Designing an antibody Fv against Haemophilus influenzae HI_0292

The target is the uncharacterized protein HI_0292 from Haemophilus influenzae.

Target sequence: MKTITLNIKGIHCGCCVKSLTQVLTELDGVQSADVQLEGKANITFDENRVNVAQLIEVIEDAGFDATE

Starting heavy and light chains, each numbered sequentially: VH: QVQLKESGPGLVAPSQSLSITCTVSGFSVDDYNVHWVRQPPGKGLEWLGIIFYQDQERYDSALMSRLSISKDNSKSQVFLKMNSLQSTDTAMYYCASLGHVDDEYYNYWGQGTLVTVSA VL: DVLMTQTPLSLPVSLGDQASISCRSSQIFLGSRASKNLEWYLQKPGQSPKLLIYKGSNRFSGVPDRFSGSGSGTDFTLKISGVEAEDLGVYYCFQLRRRQGTFGGGTQLEIK

The predicted pose of the binder on its target:
């Protein structure tokens, strides 16, 4: 298990936090995602099942922008 | 009750621009995502783009140089603009609110508006 | 770009038959086998499409339990047990990935 922090642009409300948390935790290999209003996400995942590029992809497909 | 309705020009000459308005009732356009989808006569569905509730936009990669999507919450409207029309852009155009927010999945489509590109 | 291949293109059935429709997305990017984000729509003649299945296997509200979805990643299947006349029309799969929404080419479910 690995934990990283992503920087996310476009989070403005609790509904954004809830939506992003859901799309991240539904991804196979993600154990937990702590998405914060200030635009950070702490994500714990199995690096044998999912990688950082996939984490960024699902965030961007939800309409946000993510960087390491 | 949620409703979406497209309003477009009907007939457009080649090389001109298309503007379609999607008028929404029963929800705020700042709360839900809106997709634009078209269907050429006798053909399948083609995704054009999306405007997300947080104002981000994504476009079909082949069409993105010709497309723009915008919204006006005060009028409850979403707009599609497509430049440089050709006859192959003749299609039924739909706006649709698809996806989920706050654990609720939703699926609402307009009835569509036919746009014919003809000299 | 994501490509969605839907098979078969035409599926003639008798009423009461089981029908099976396949949707495959390209594997050219990422570990796509982790994704379950695929939707199934039915479009009846002269109507707008209607959602049947979301997230690969969840029936949308009001959809009969004879519809079932399965699969993940790049391979998804829609099954209809005991086809009824109201099920006839064109079925589409849809996925929004890699900044692209993509519909499959459609499967026309029709009476033999």
């Amino acid at each position: 298990m690995k934990t990283i922090t992503l920087n996310i642009k476009g989070i403005h409300c609790g509904c954004c936090v809830k939506s992003l948390t859901q799309v991240l935790t539904e991804l196979d290999g993600v154990q937990s995602a702590d998405v914060q209003l200030e635009g950070k996400a702490n994500i714990t995942f199995d690096e044998n099942r999912v990688n950082v590029a996939q984490l960024i992809e699902v965030i961007e497909d939800a309409g946000f922008d993510a960087t390491e | 009750q949620v409703q979406l309705k497209e309003s477009g020009p009907g007939l457009v000459a080649p090389s001109q621009s298309l503007s379609i308005t999607c008028t929404v009732s029963g929800f705020s356009v700042d709360d839900y995502n809106v997709h634009w989808v078209r269907q050429p006569p006798g053909k399948g569905l083609e995704w054009l783009g999306i405007i997300f509730y947080q104002d981000q936009e994504r476009y079909d990669s082949a069409l993105m140089s010709r497309l723009s999507i915008s919204k006006d919450n005060s009028k409850s409207q979403v707009f599609l603009k497509m430049n440089s029309l050709q006859s192959t852009d003749t299609a039924m155009y739909y706006c649709a609110s698809l996806g989920h927010v706050d654990d609720e999945y939703y699926n609402y489509w307009g009835q569509g508006t036919l746009v014919t590109v003809s000299a | 770009d994501v490509l969605m291949t839907q098979t078969p293109l035409s599926l003639p059935v008798s009423l009461g038959d089981q029908a099976s429709i396949s949707c495959r997305s390209s594997q050219i990017f990422l570990g796509s086998r982790a994704s379950k984000n695929l939707e199934w729509y039915l479009q009846k003649p002269g109507q707008s499409p209607k959602l049947l299945i979301y997230k690969g296997s969840n029936r949308f509200s009001g959809v009969p339990d004879r519809f079932s979805g399965s699969g993940s990643g790049t391979d998804f299947t829609l099954k209809i047990s005991g086809v009824e006349a109201e099920d006839l029309g064109v079925y589409y799969c849809f996925q929004l990935r890699r900044r692209q929404g993509t519909f499959g080419g459609g499967t026309q479910l029709e009476i033999k």

Every structure and outcome here is computed, and none comes from a binding measurement.

Problem: What happens when heavy Gln56, in CDR-H2, is mutated to Asn?

Solution: The variant ranks better and becomes the parent sequence. Gln56 packs against target Gly63 and hydrogen bonds to target Asp65. Asn keeps both contacts and adds a hydrogen bond to the Gly63 backbone. The shorter side chain probably holds its amide at a more suitable distance from this loop.

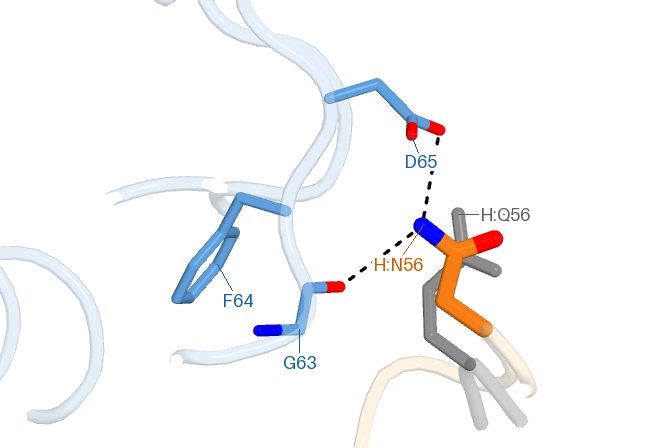
Heavy Gln56 to Asn beside target Gly63, Phe64 and Asp65, with the old side chain gray, the new one orange and target residues blue. The close-ups each come from a single predicted structure, whose polar contacts are dashed; the description keeps to bonds found in a majority of the models.

Problem: How does heavy Arg58 to Leu, also in CDR-H2, affect the design?

Solution: Predicted affinity falls, so Arg stays. It hydrogen bonds to the backbone of target Glu60 and Phe64 and forms a salt bridge with target Asp65. Leu can do neither and only grazes Glu60. Heavy Asn56 also loses its bond to Asp65, and a new salt bridge from heavy Asp103 to target Lys18 apparently cannot compensate.

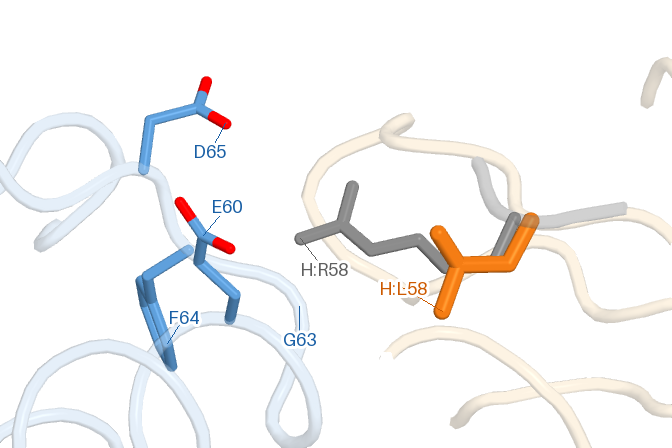
Heavy Arg58 to Leu, with target Glu60, Gly63, Phe64 and Asp65.

Problem: What follows from light Arg97 to Asp in CDR-L3?

Solution: The calculation disfavors it, and the parent sequence stands. Arg97 forms a salt bridge with Glu57 on an acidic target helix, whereas Asp merely brushes target Asp61, and charge repulsion is likely. The binder shifts, light Arg98 takes over the salt bridge to target Glu60 from light Arg99, and light Leu30 loses contact with target Gln54.

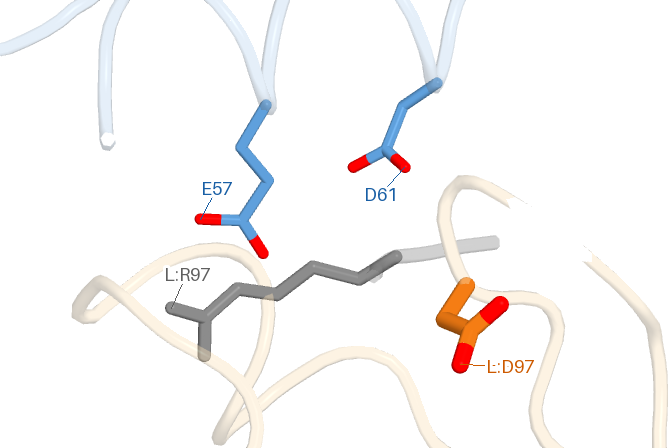
Light Arg97 to Asp, with target Glu57 and Asp61.

Problem: How do heavy Tyr53 to Phe and heavy Gln54 to Asn fare together in CDR-H2?

Solution: This variant is predicted to bind more tightly, and both mutations enter the parent sequence. Phe53 keeps the tyrosine's packing against target Cys16 and adds target Phe64, a natural partner for a nonpolar ring. Gln54 packs on target Gly63 and Phe64 and bonds to the backbone of Ala62 and Gly63. Asn54 instead bonds to the backbone of target Gly10 and Gly63, and through its own backbone to target His12, linking two loops. Either mutation could account for the gain.

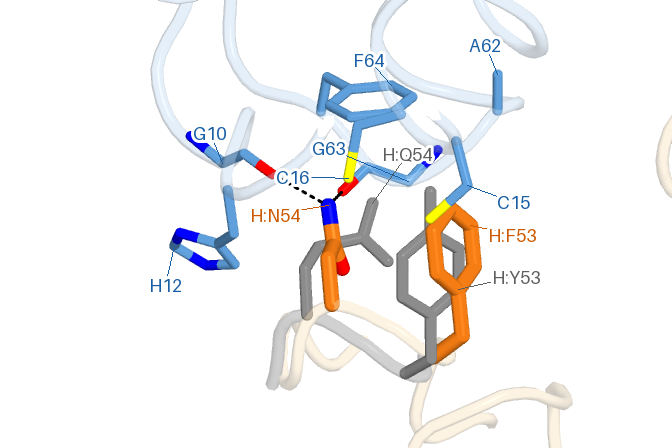
Heavy Tyr53 to Phe and Gln54 to Asn, with target residues including Gly10, His12, Cys16, Gly63 and Phe64.

Problem: What is the effect of heavy Arg58 to Glu combined with heavy Asp102 to Thr in CDR-H3?

Solution: The predicted effect is negative, and neither is kept. Glu58 has none of the arginine's contacts and brings negative charge toward an acidic patch. Thr102 gives up a salt bridge with target Lys18, but still packs against it, keeps a backbone hydrogen bond to target Gln22 and adds packing on target Ser19. The earlier Leu variant makes position 58 a suspect, although this pair cannot settle the matter.

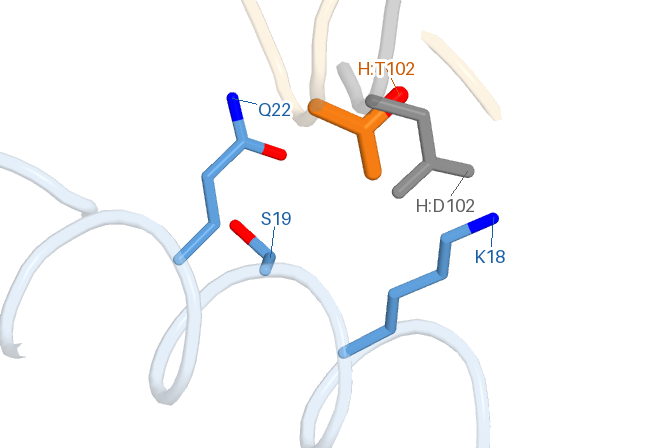
Heavy Asp102 to Thr, with target Lys18, Ser19 and Gln22.

Problem: Does light Ser32 to Arg, in CDR-L1, change the ranking?

Solution: The ranking stays about level, and Ser remains. Ser32 rests against Asp28 in a target loop, while Arg finds no lasting partner. An opposite charge in the neighborhood does not guarantee a salt bridge.

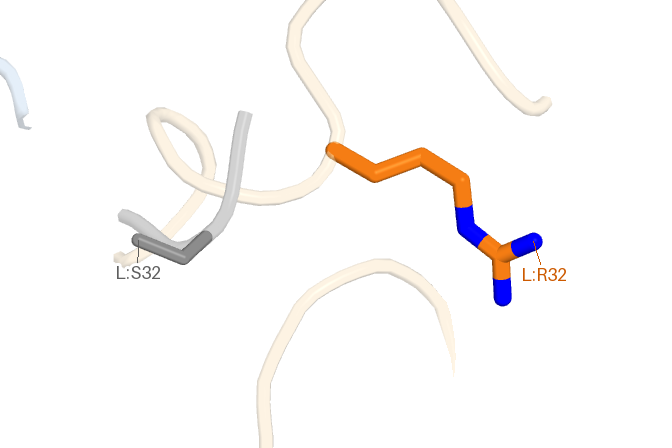
Light Ser32 to Arg, with the old binder laid onto the new pose and no target residue close enough to draw.

Problem: What does heavy Asn54 to Thr do?

Solution: Predicted affinity is essentially unchanged, and the parent sequence keeps Asn. Thr loses the bonds to target Gly10 and His12, retains the one to the Gly63 backbone, and packs on Gly63 and Phe64. Bonding to both target loops therefore seems optional when a small polar residue can pack instead.

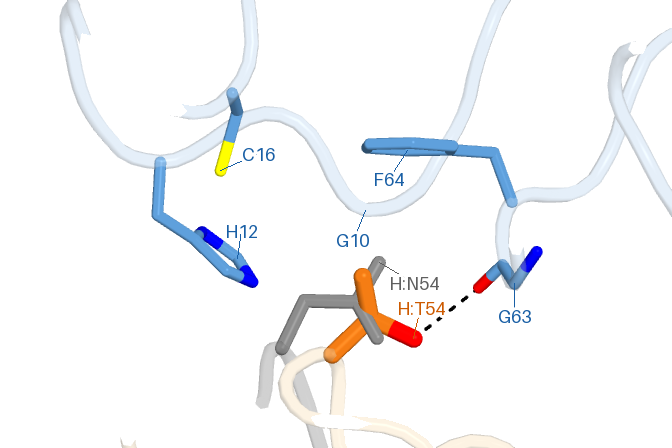
Heavy Asn54 to Thr, with target Gly10, His12, Cys16, Gly63 and Phe64.

Problem: What comes of pairing heavy Asn54 to Leu with light Leu30 to Gln in CDR-L1?

Solution: The variant ranks far worse and is set aside. No reliable pose emerges, so its contacts cannot be read. Leu54 lacks the side-chain hydrogen bonding that Gln, Asn and Thr all offer the target backbone, and Gln30 replaces a nonpolar residue that packs on target Gln54. Either change, or both, could be responsible.

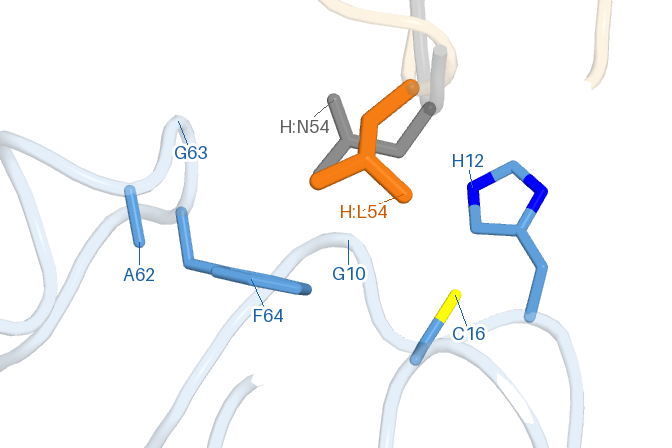
Heavy Asn54 to Leu, with target residues including Gly10, His12, Gly63 and Phe64.

Problem: How does the design respond to light Gly31 to Asp in CDR-L1 plus light Lys55 to Asn in CDR-L2?

Solution: The calculation shows no clear preference, so neither is adopted. Gly31 only skims target Gln54, Lys55 forms a salt bridge with target Glu26, and neither replacement holds a contact. That salt bridge appears dispensable, at least in this combination.

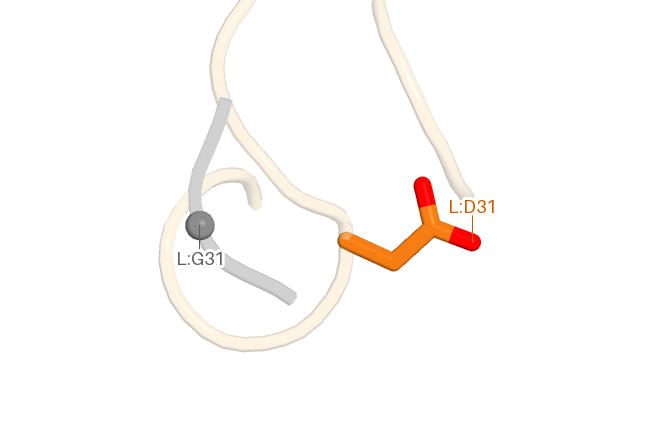
Light Gly31 to Asp, with the old binder laid onto the new pose and no target residue near enough to show.

Problem: What happens with heavy Phe53 to Arg and heavy Asn56 to Ser?

Solution: Predicted affinity falls sharply, and the parent sequence is retained. Arg53 packs on target Gly63 and Phe64 but leaves Cys16, and Ser56 loses the asparagine's contacts with target Gly63 and Asp65. The binder shifts, separating heavy Phe52 from target Ala62, heavy Asn54 from target Gly10 and heavy Arg58 from target Glu60. The CDR-H2 contacts seem to depend on one another, though the two mutations cannot be judged separately.

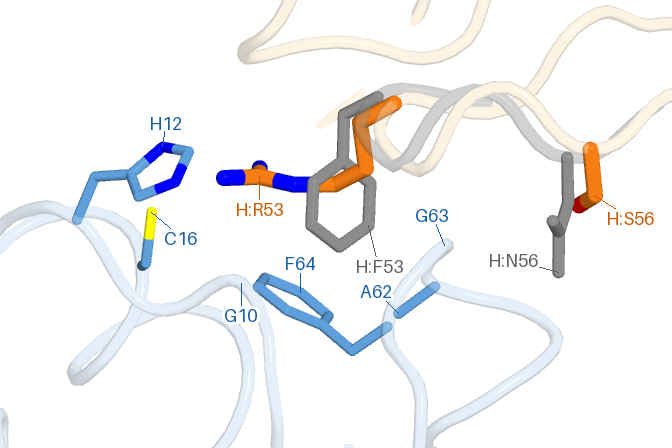
Heavy Phe53 to Arg and Asn56 to Ser, with the old binder laid onto the new pose, near target residues including Cys16, Ala62, Gly63 and Phe64.

Problem: What is the result of light Arg98 to Leu in CDR-L3?

Solution: The predicted effect is neutral, and Arg is left in place. Both residues pack against target Glu57 and hydrogen bond through their backbone to target Asp61. Neither contact needs a positive charge, which probably explains why this arginine is easier to replace than light Arg97.

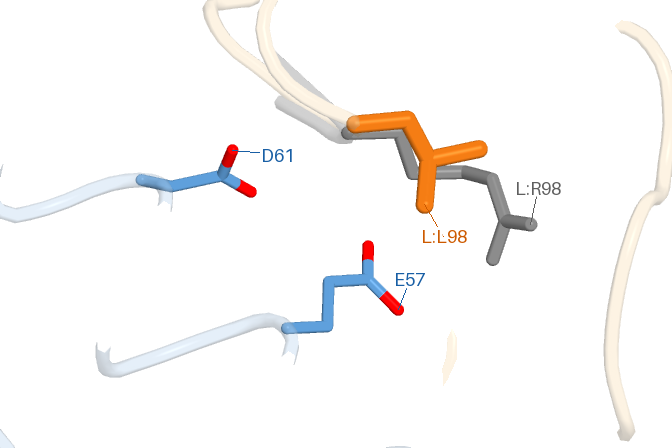
Light Arg98 to Leu, with target Glu57 and Asp61.

Problem: How do heavy Asp102 to Ser and light Gly31 to Glu perform together?

Solution: The variant ranks about the same and is not carried forward. Ser102 loses the packing and salt bridge with target Lys18 and keeps only a faint touch on target Gln22, while Glu31 makes no stable contact. Heavy Asn56 also releases target Asp65. The tolerance suggests that Arg58 to Glu was the costlier half of the earlier pair involving Asp102.

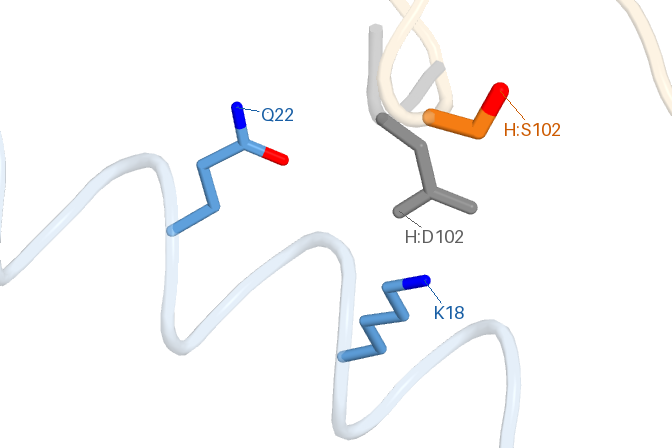
Heavy Asp102 to Ser, with target Lys18 and Gln22.

Problem: What does light Arg33 to Tyr do in CDR-L1?

Solution: The calculation favors it, and Tyr33 joins the parent sequence. Arg33 hardly reaches target Asp28. Tyr packs against target Leu27 and Val58 and hydrogen bonds to target Asp61. A ring tipped with a hydroxyl plausibly suits this spot, where nonpolar side chains lie beside an acidic one.

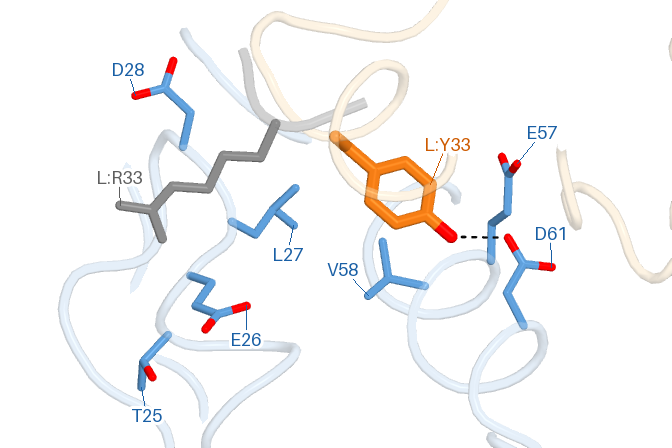
Light Arg33 to Tyr, with target residues including Leu27, Asp28, Val58 and Asp61.

Problem: Does heavy Asp55 to Gly, in CDR-H2, make a difference?

Solution: Predicted affinity barely moves, so Asp stays. Neither residue has a persistent contact with the target. Heavy Asn56 again loses its bond to target Asp65, suggesting that this bond alone is not decisive.

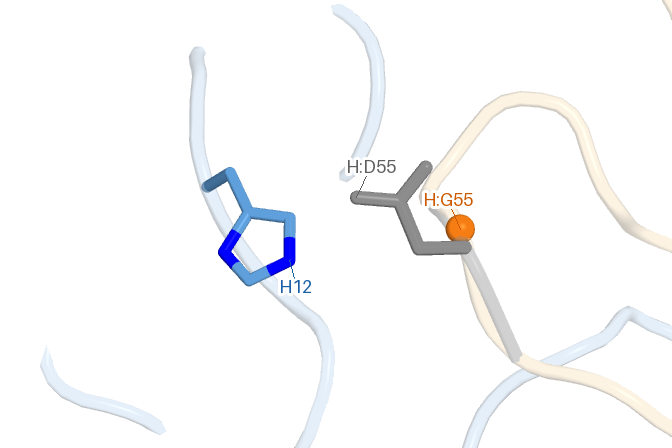
Heavy Asp55 to Gly, with target His12.

Problem: And what about heavy Asp55 to Ile?

Solution: This variant is predicted to bind more weakly and is dropped. The contacts do not explain why: Ile also stays clear of the target, while light Phe29 gains packing on target Glu57 and light Lys36 a bond to the target Glu26 backbone. Perhaps the loop needs a backbone shape that Asp and Gly adopt more easily than branched Ile.

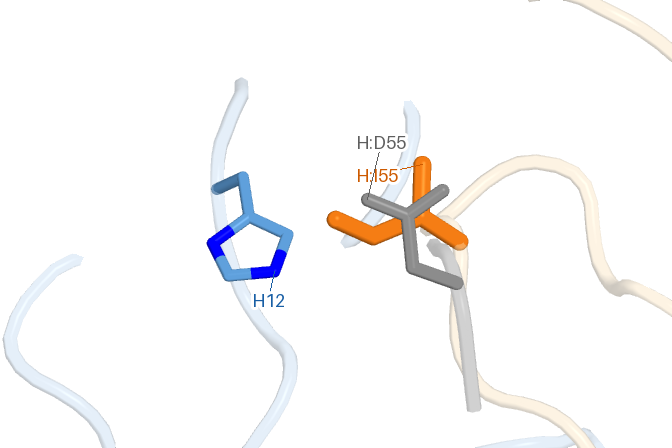
Heavy Asp55 to Ile, with target His12.

Problem: How does heavy Asp30 to Ala, in CDR-H1, affect the design?

Solution: The ranking is much the same, and the mutation is not kept. Neither Asp nor Ala engages the target steadily. Light Arg98 gains a salt bridge with target Glu57, with no evident net benefit.

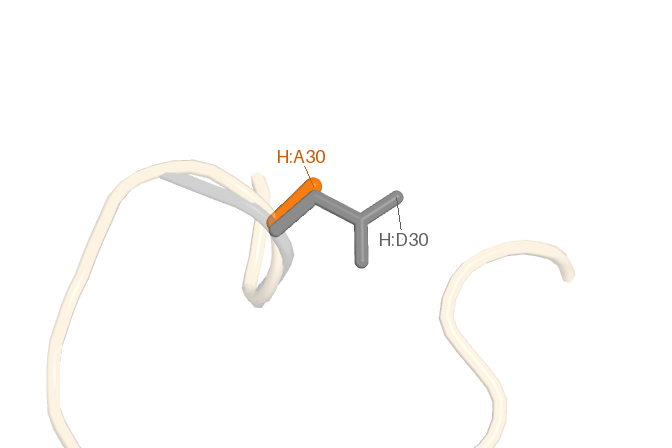
Heavy Asp30 to Ala, with no target residue close enough to draw.

The best design overall carries heavy Tyr53 to Phe, Gln54 to Asn and Gln56 to Asn, together with light Arg33 to Tyr. It ranks far better than the start, and its predicted interface is moderately confident.

Final sequences: VH: QVQLKESGPGLVAPSQSLSITCTVSGFSVDDYNVHWVRQPPGKGLEWLGIIFFNDNERYDSALMSRLSISKDNSKSQVFLKMNSLQSTDTAMYYCASLGHVDDEYYNYWGQGTLVTVSA VL: DVLMTQTPLSLPVSLGDQASISCRSSQIFLGSYASKNLEWYLQKPGQSPKLLIYKGSNRFSGVPDRFSGSGSGTDFTLKISGVEAEDLGVYYCFQLRRRQGTFGGGTQLEIK

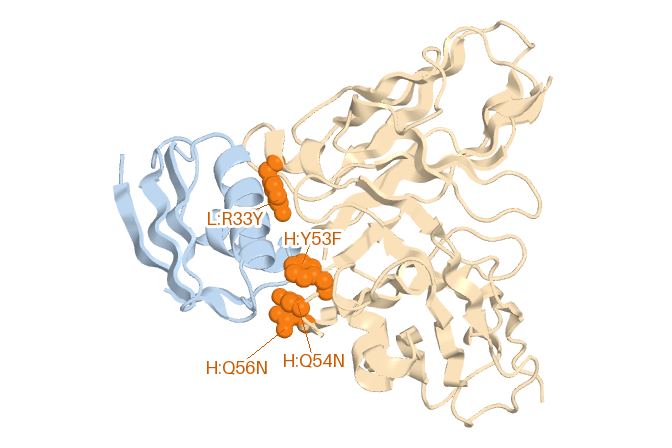
The whole final complex, with the target pale blue, the binder pale orange and side chains that differ from the start as orange spheres.

The predictions favor a binder that grips the target's Gly63 loop with CDR-H2. Heavy Phe52 and Phe53 supply aromatic packing on target Ala62, Gly63 and Cys16. Heavy position 54 suits a small hydrogen bonding residue, Asn or Thr, and position 56 prefers Asn to Gln. The acidic stretch of target Glu57, Glu60 and Asp65 calls for arginines at heavy 58 and light 97, with light Arg99 adding salt bridges, although it is never varied. Light Tyr33 covers target Leu27 and Val58 while bonding to Asp61, and light Phe29 and Leu30 add nonpolar packing around target Gln54.

The calculation disfavors Leu at heavy 58, Asp at light 97 and Ile at heavy 55. Three pairs are also best avoided: heavy Glu58 with heavy Thr102 and, especially, heavy Leu54 with light Gln30 and heavy Arg53 with heavy Ser56. Heavy position 30 and light positions 31, 32, 55 and 98 tolerate the mutations tried, without a predicted gain.